The target was an RsiG-like domain-containing protein from Actinomycetota.

Target sequence: MTESRRRIDRVLQPEFISDLKTIELAELRERRDLTEDVESQVSYYRRLLHGRMDLLDFELTRRKGGEERTLLEALPEILAKGMILGNEPTLRHIEVMPPIPESSGKRLIDKIMDDGVLAQLPDLTQEEIADALEKLRDFERQLSAQRKQLHLVIDRIQEEIVTRYRAQHGTPTATG

Starting binder sequence: SDDDAGLTKEERIKKTKAQLAMLYSMRKYLQDEEDYYENLDSSDKDMVELKLMNTRFFMKVVEYFIRRKEKYLKEILS

Predicted starting complex, target first:
């Protein structure tokens, strides 16, 4: 996550797409591929959060009387779903960017998820479960917003790529 | 536990043993998944790290249930 967090900060800076009309097509493709790789990693984190959230939400709902099965009865289903993070193929690595320094972003995610406490779910109070769930929901909302921003960046880069291609291979020219 | 209400002692023992068998199977699956990702030579190190973190989380959950159910079974049998 540490390297991915620094890349996400870079690709979401306004300057990342401010010069699209002036850079070469090869650079456009490299920026698109980098942004798609970052989006893929954000999507993995979202799915990892959803697995934990599903567990907590099931138990909270059960304690409030909204679910007849016990957590243990549902655990194989929850585990099977939560172990599916997507079987995405290895994406191309982008080498045009300078090396991103290793950093401590991984520790933030560990604090938000607190897997040692969440794994003791049967012993948590209803308030502790609700509090943990709200913290996970807040982080998931941040990742979802970042994923939407990443899609917009990808779309902007792709739009410029298509414009370049049309200008090279036909009339009319597409943009101003 | 509350979900054992209305069960005889023998029924509780049988149910708990079935639950443990399921939990042991899930633990074995997760152990094999952990081994797989720990030995996977992948260019996407972040993806492998996330899969390991996820696998280890569910393994902690399953191990916690095993401990609780083994304790409960010992209490019923004593």
């Amino acid at each position: 996550m540490t390297e991915s967090r620094r890349r996400i900060d870079r690709v979401l800076q306004p300057e990342f797409i401010s010069d699209l009309k002036t850079i070469e097509l090869a650079e456009l493709r490299e920026r698109r591929d980098l942004t798609e790789d970052v989006e893929s990693q954000v999507s993995y984190y979202r799915r990892l959060l959803h697995g934990r959230m599903d567990l907590l939400d099931f138990e909270l709902t059960r304690r409030k009387g909204g679910e007849e099965r016990t957590l243990l009865e549902a655990l194989p289903e929850i585990l099977a779903k939560g172990m599916i993070l997507g079987n995405e193929p290895t994406l191309r690595h982008i080498e045009v960017m300078p090396p991103i320094p290793e950093s401590s972003g991984k520790r933030l995610i560990d604090k938000i998820m607190d897997d040692g406490v969440l794994a003791q779910l049967p012993d948590l109070t209803q308030e502790e479960i609700a509090d943990a769930l709200e913290k996970l929901r807040d982080f998931e909302r941040q990742l979802s917003a970042q994923r939407k921003q990443l899609h917009l960046v990808i779309d902007r880069i792709q739009e410029e790529i298509v414009t370049r291609y049309r200008a090279q291979h036909g009339t009319p020219t597409a943009t101003g | 536990s509350d979900d054992d209400a209305g069960l005889t002692k023998e029924e509780r023992i049988k149910k708990t043993k079935a639950q443990l068998a399921m939990l042991y199977s899930m633990r074995k699956y997760l152990q094999d998944e952990e081994d797989y990702y720990e030995n996977l030579d992948s260019s996407d190190k972040d993806m492998v790290e996330l899969k390991l973190m996820n696998t280890r989380f569910f393994m902690k959950v399953v191990e916690y249930f095993i401990r609780r159910k083994e304790k409960y079974l010992k209490e019923i049998l004593s």

All structures and binding effects described here were predicted by computation, and none was measured.

## Trial 1: V61A

With V61A, predicted affinity fell far below that of the starting design, which remained the parent. V61, on the binder's second helix, had packed against target L75 and A119. The alanine variant could not be placed reliably on the target, suggesting that valine's two extra methyl groups filled an important space.

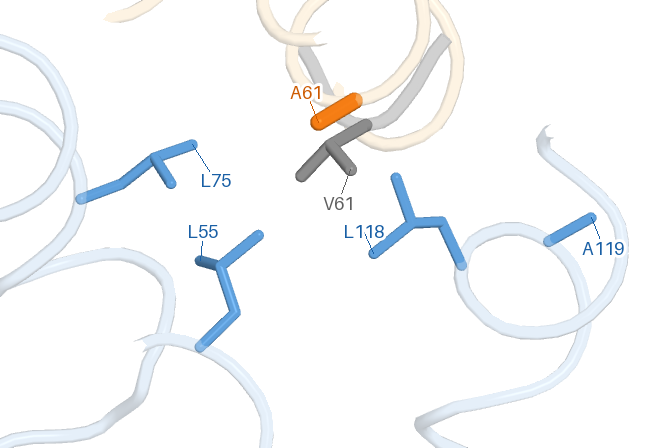
V61A with target L55, L75, L118 and A119; close-ups show the old side chain in gray, the new one in orange and target residues in blue. Throughout, dashed lines are the polar contacts of just the one model drawn; the discussion ignores those that don't recur across predictions.

## Trial 2: L30A

L30A weakened the modelled interaction and was discarded. On the binder's first helix, L30 had rested against target L79 and M83, whereas alanine made no consistent contact. Binder Y29 also lost its packing with target L79, so the leucine may have supported its neighbours as well as covering a hydrophobic patch.

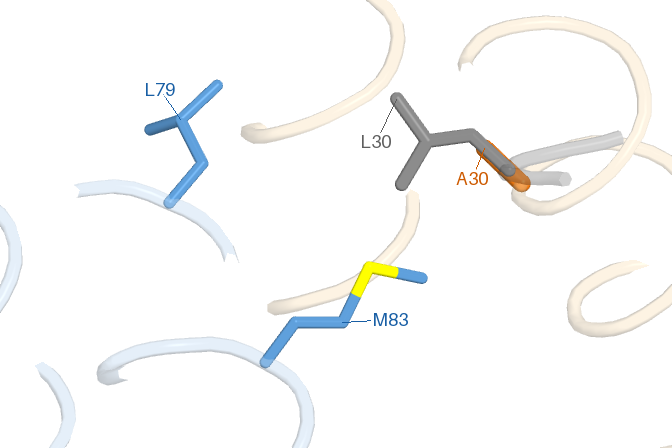
L30A beside target L79 and M83.

## Trial 3: F58W

Predicted affinity increased with F58W, and this design became the parent. On the second helix, phenylalanine had contacted target L79, G82 and M83. Tryptophan kept all three and also reached G51, L55 and I78. Glycines, having no side chain, can leave hollows on a helix surface, and the larger ring probably filled this nonpolar space more completely.

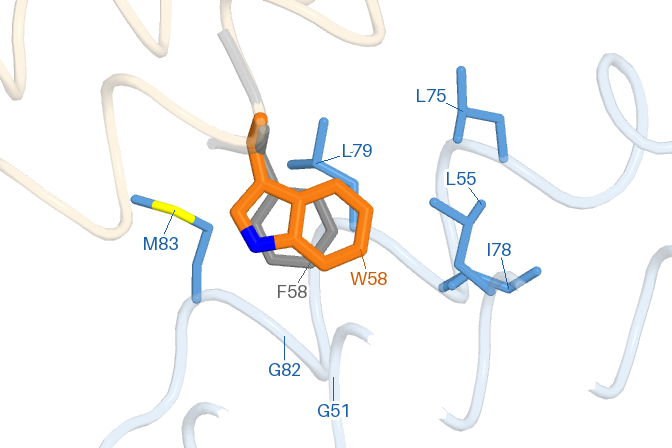
F58W among target G51, L55, L75, I78, L79, G82 and M83.

## Trial 4: D3N/M53F

The D3N/M53F variant scored above the parent in the predictions and replaced it, carrying W58 forward. In the binder's N-terminal loop, D3 had grazed target T70, while N3 had no lasting contact. On the second helix, M53 had only brushed target L48, R52 and I109, but F53 packed against L48, K106, I109 and D115. Fuller packing was a plausible explanation, although the loss of a negative charge at position 3 could also have contributed.

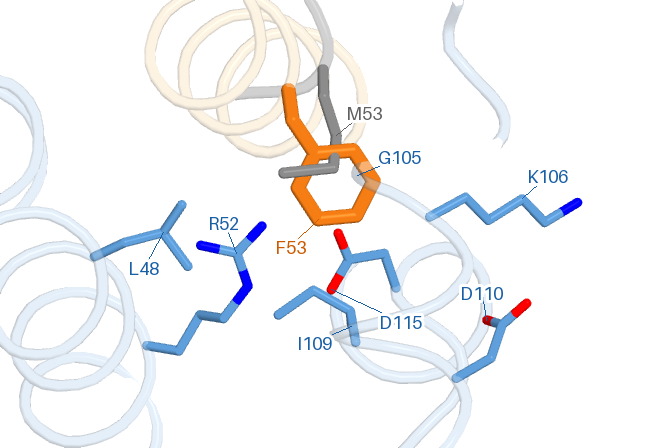
M53F with target L48, R52, G105, K106, I109, D110 and D115.

## Trial 5: F53H

F53H lowered predicted affinity and was not kept. Histidine formed hydrogen bonds with target R52 and D115 and still touched I109, but lost phenylalanine's packing against L48 and K106. Polar groups must shed water to enter an interface, and the new bonds apparently did not compensate for giving up a hydrophobic side chain.

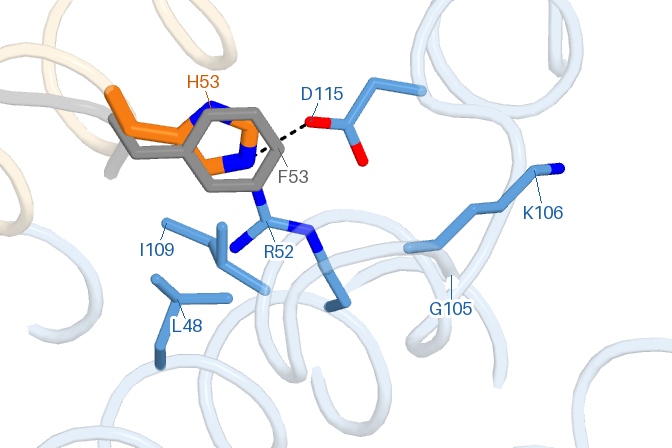
F53H with target L48, R52, G105, K106, I109 and D115.

## Trial 6: D41N/F57E

After D41N/F57E, the modelled interface deteriorated sharply, so the parent stood. Binder loop residue 41 had no stable contact in either form. F57, on the second helix, had packed against target R52, L55, D115 and L118. Glutamate made a salt bridge with R52 but lost the other packing and brought its negative charge close to D115, and the binder shifted. Lost hydrophobic cover and charge repulsion were likely causes, though F57E was not tested alone.

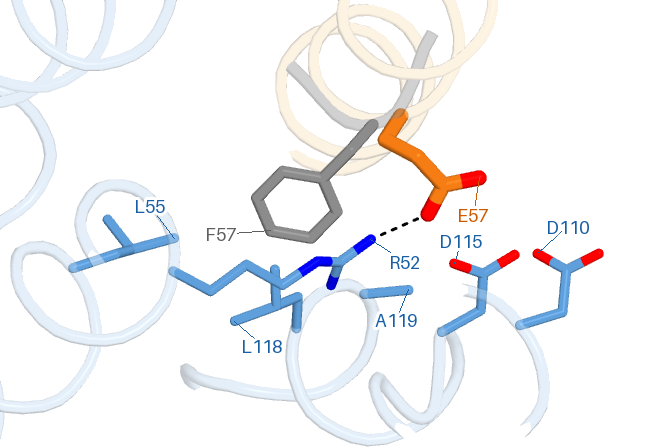
F57E with target R52, L55, D110, D115, L118 and A119.

## Trial 7: D2P/S43G

Predicted affinity was lower for D2P/S43G, and both edits were dropped. Neither binder loop position engaged the target before or after. Nevertheless, the binder moved, its E33 losing target M83 and its F53 losing target I109. Proline restricts a backbone and glycine loosens it, but the contacts did not explain the shift.

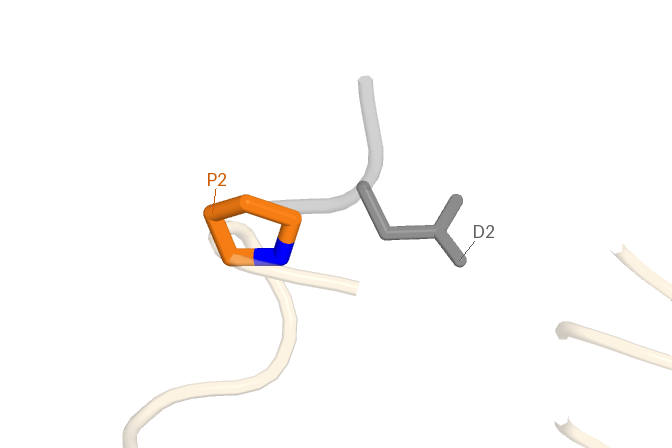
D2P, with the old binder laid onto the new pose and no target residue near enough to draw.

## Trial 8: F53L

F53L left predicted affinity about the same, and the parent was retained. Leucine merely skimmed target R52 and D115, without phenylalanine's packing on L48, K106, I109 and D115. The contacts therefore did not explain the tie. Taken with the histidine result, it suggested that nonpolar character mattered more here than a ring, and it cautioned against crediting F53's packing for the gain in trial 4.

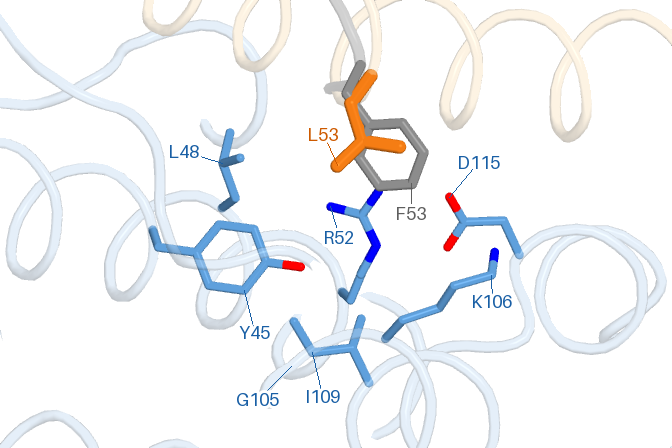
F53L with target Y45, L48, R52, G105, K106, I109 and D115.

## Trial 9: Y64K

The modelled interaction got weaker with Y64K, which was set aside. Y64, farther along the second helix, had packed against target Q120, P122 and D123 and hydrogen-bonded to D123. Lysine might have paired with that aspartate, yet it contacted only A119. The binder shifted, and its N54 lost a hydrogen bond to target R52. The flexible, charged chain seemed a poor substitute for tyrosine.

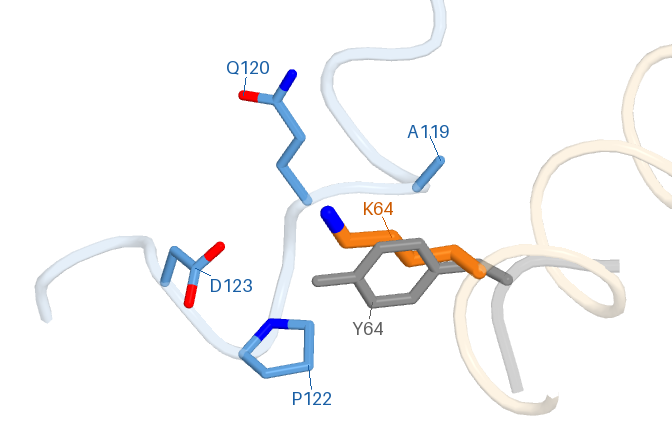
Y64K near target A119, Q120, P122 and D123.

## Trial 10: E49D/N54F

E49D/N54F caused a large decrease in predicted affinity and was rejected. Both positions lay on the second helix. E49 had no regular target contact, but N54 had packed against target L48 and L85 while hydrogen-bonding to R52 and the backbone of G82. No dependable binding arrangement emerged for the variant. Phenylalanine could not make those bonds and may have crowded the site, although aspartate, a poorer helix former than glutamate, may have shared the blame.

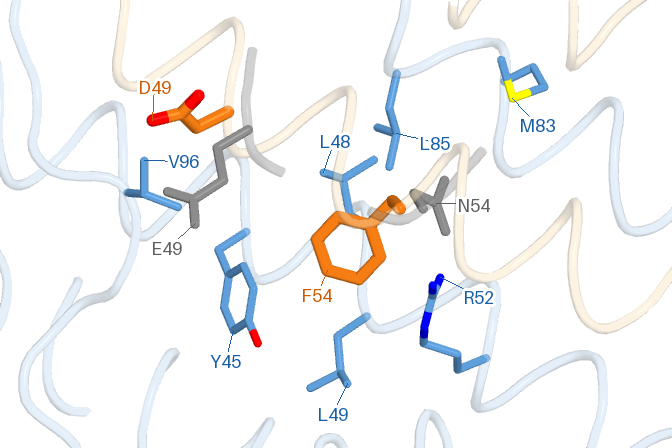
N54F and E49D with target Y45, L48, L49, R52, M83, L85 and V96.

## Trial 11: Y29L/V61W

For Y29L/V61W, predicted affinity was much lower, leaving the parent in place. On the first helix, leucine lost tyrosine's contacts with target L79 and M83. W61 gave up target L75, kept A119 and reached L55, L118, L121 and P122, but the binder shifted and its Y64 lost the hydrogen bond to target D123. Tryptophan may have been too bulky, though its effect could not be separated from that of Y29L.

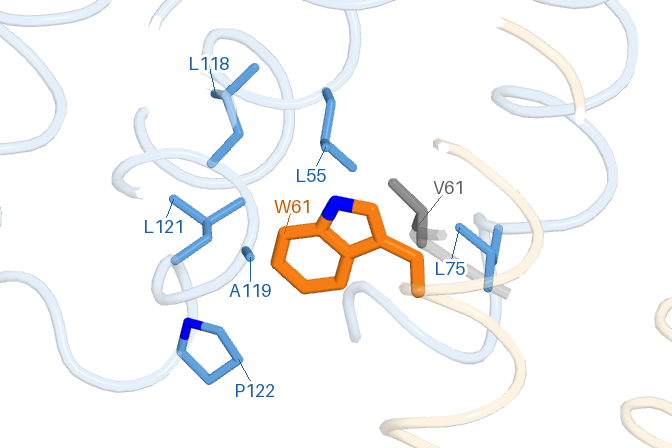
V61W among target L55, L75, L118, A119, L121 and P122.

## Trial 12: E49K

E49K decreased predicted affinity and was not carried forward. Glutamate had made no persistent contact, and lysine only grazed target V96. The binder repositioned, gaining a hydrogen bond from its D46 to the backbone of target H93 but losing the one from its N54 to target R52. The charge reversal may have acted indirectly, since local contacts offered little explanation.

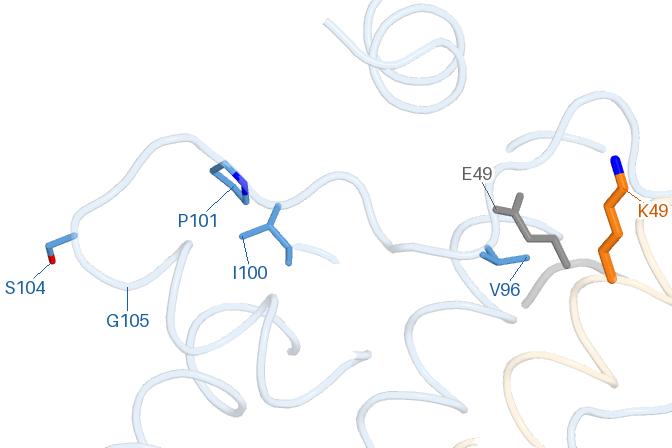
E49K near target V96, I100, P101, S104 and G105.

## Trial 13: Y64R

Y64R scored below the parent in the predictions and was discarded. Like lysine, arginine contacted only target A119, giving up tyrosine's packing and its hydrogen bond to D123, and the binder again shifted. With neither basic residue forming a salt bridge, the nearby aspartate appeared insufficient to make this a good site for positive charge.

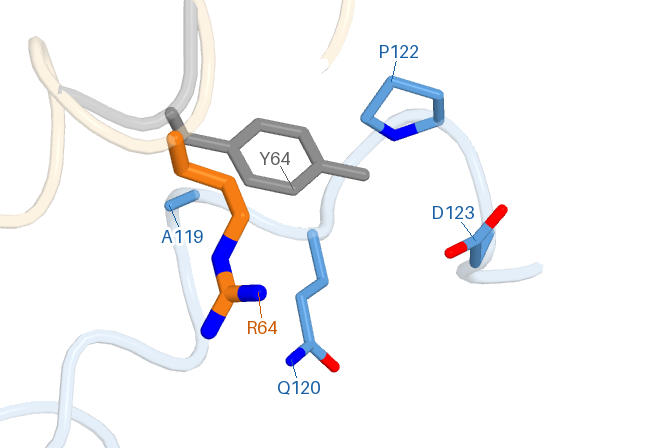
Y64R near target A119, Q120, P122 and D123.

## Trial 14: Y64N

With Y64N, predicted affinity was essentially unchanged, and the parent kept its tyrosine. Asparagine lost target P122 and D123, but packed against A119 and hydrogen-bonded to its backbone and to Q120. The binder shifted here too, so movement alone did not account for the lysine and arginine results. Local hydrogen bonding, shared by tyrosine and asparagine, may have made the difference.

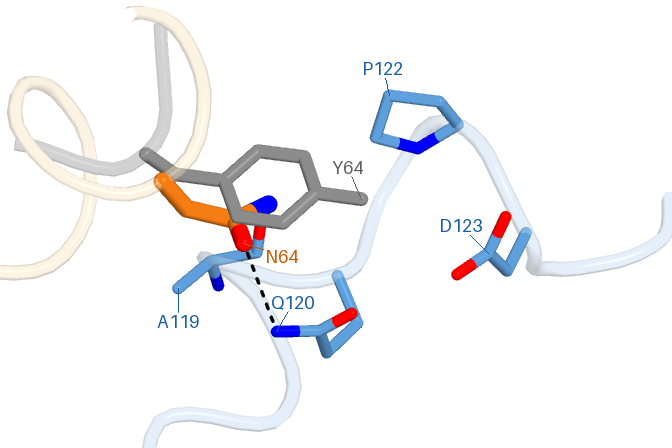
Y64N near target A119, Q120, P122 and D123.

## Trial 15: S1D/D46V

S1D/D46V made little difference to the modelled interaction, and neither edit was adopted. At the binder's N-terminus, aspartate lost serine's faint contacts with target R62 and T70. On the second helix, D46 had brushed target S4 and Q41, whereas valine packed against Q41. Both positions seemed peripheral, although opposing effects could have cancelled.

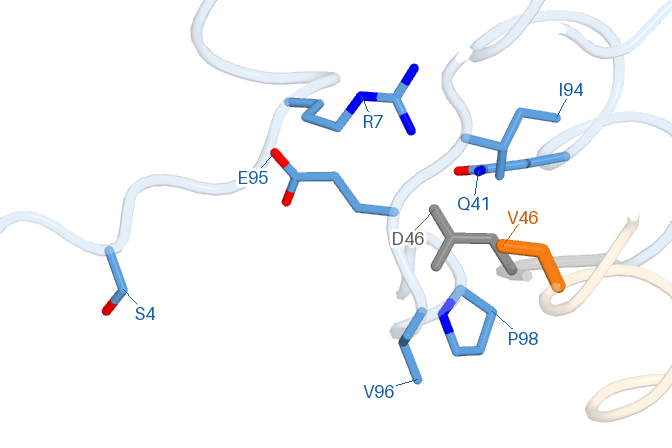
D46V with target S4, R7, Q41, I94, E95, V96 and P98.

## Trial 16: F57Y/K60H

Predicted affinity decreased greatly with F57Y/K60H, and the parent was kept. Y57 retained target R52 and L118 but lost L55 and D115. One helical turn away, histidine lost K60's light contacts with target D115, G116 and A119. Binder W58 also parted from target L55, and binder V61 from target A119. Tyrosine's hydroxyl may have disturbed a tight nonpolar site, but removing a positive charge near D115 could also have mattered.

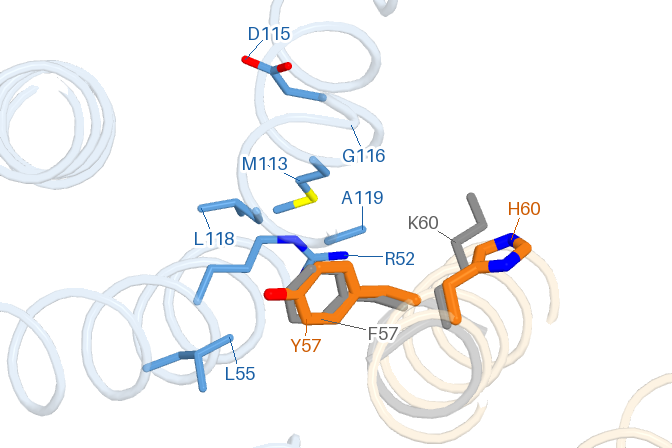
F57Y and K60H with target R52, L55, M113, D115, G116, L118 and A119.

## What the predictions favored

The best design overall came from trial 4 and carried D3N/M53F/F58W. Its predicted affinity was far higher than that of the starting design, and its interface was modelled with confidence.

Final binder sequence: SDNDAGLTKEERIKKTKAQLAMLYSMRKYLQDEEDYYENLDSSDKDMVELKLFNTRFWMKVVEYFIRRKEKYLKEILS

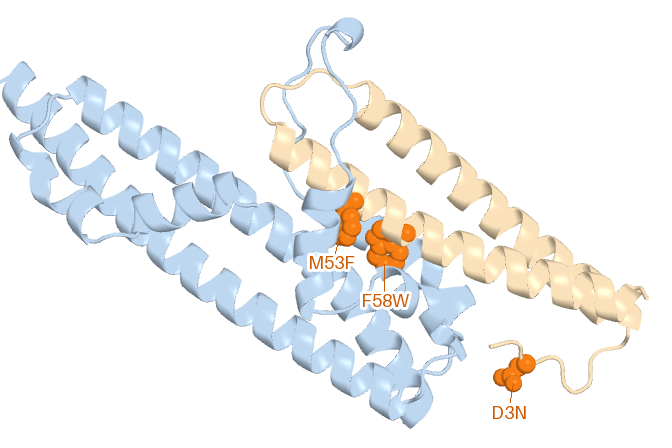
The final complex, with the target in pale blue, the binder in pale orange and side chains that differ from the start as orange spheres.

The predictions favored a hydrophobic core on the binder's second helix: tryptophan at 58 against target G51, L55, I78, L79, G82 and M83, valine at 61 between target L75 and A119, and phenylalanine or leucine at 53. On the first helix, leucine at 30 covered target L79 and M83. Binder F57, N54 and Y29 also appeared worth preserving, although each was changed only alongside another edit.

Among polar contacts, the favored design used binder N54 to bond with target R52 and the G82 backbone, while position 64 accepted a neutral hydrogen-bonding residue, tyrosine or asparagine. Binder F65, packed against target L71, L72, L75 and P122, and binder R68, paired with target D123, went untested.

The predictions argued against alanine at binder positions 30 and 61, histidine at 53, and positive charge at 49 or 64. Less certainly, they disfavored polar groups at 57 and bulky rings at 54 or 61. New hydrogen bonds or salt bridges did not pay off in these models when they came at the expense of hydrophobic packing.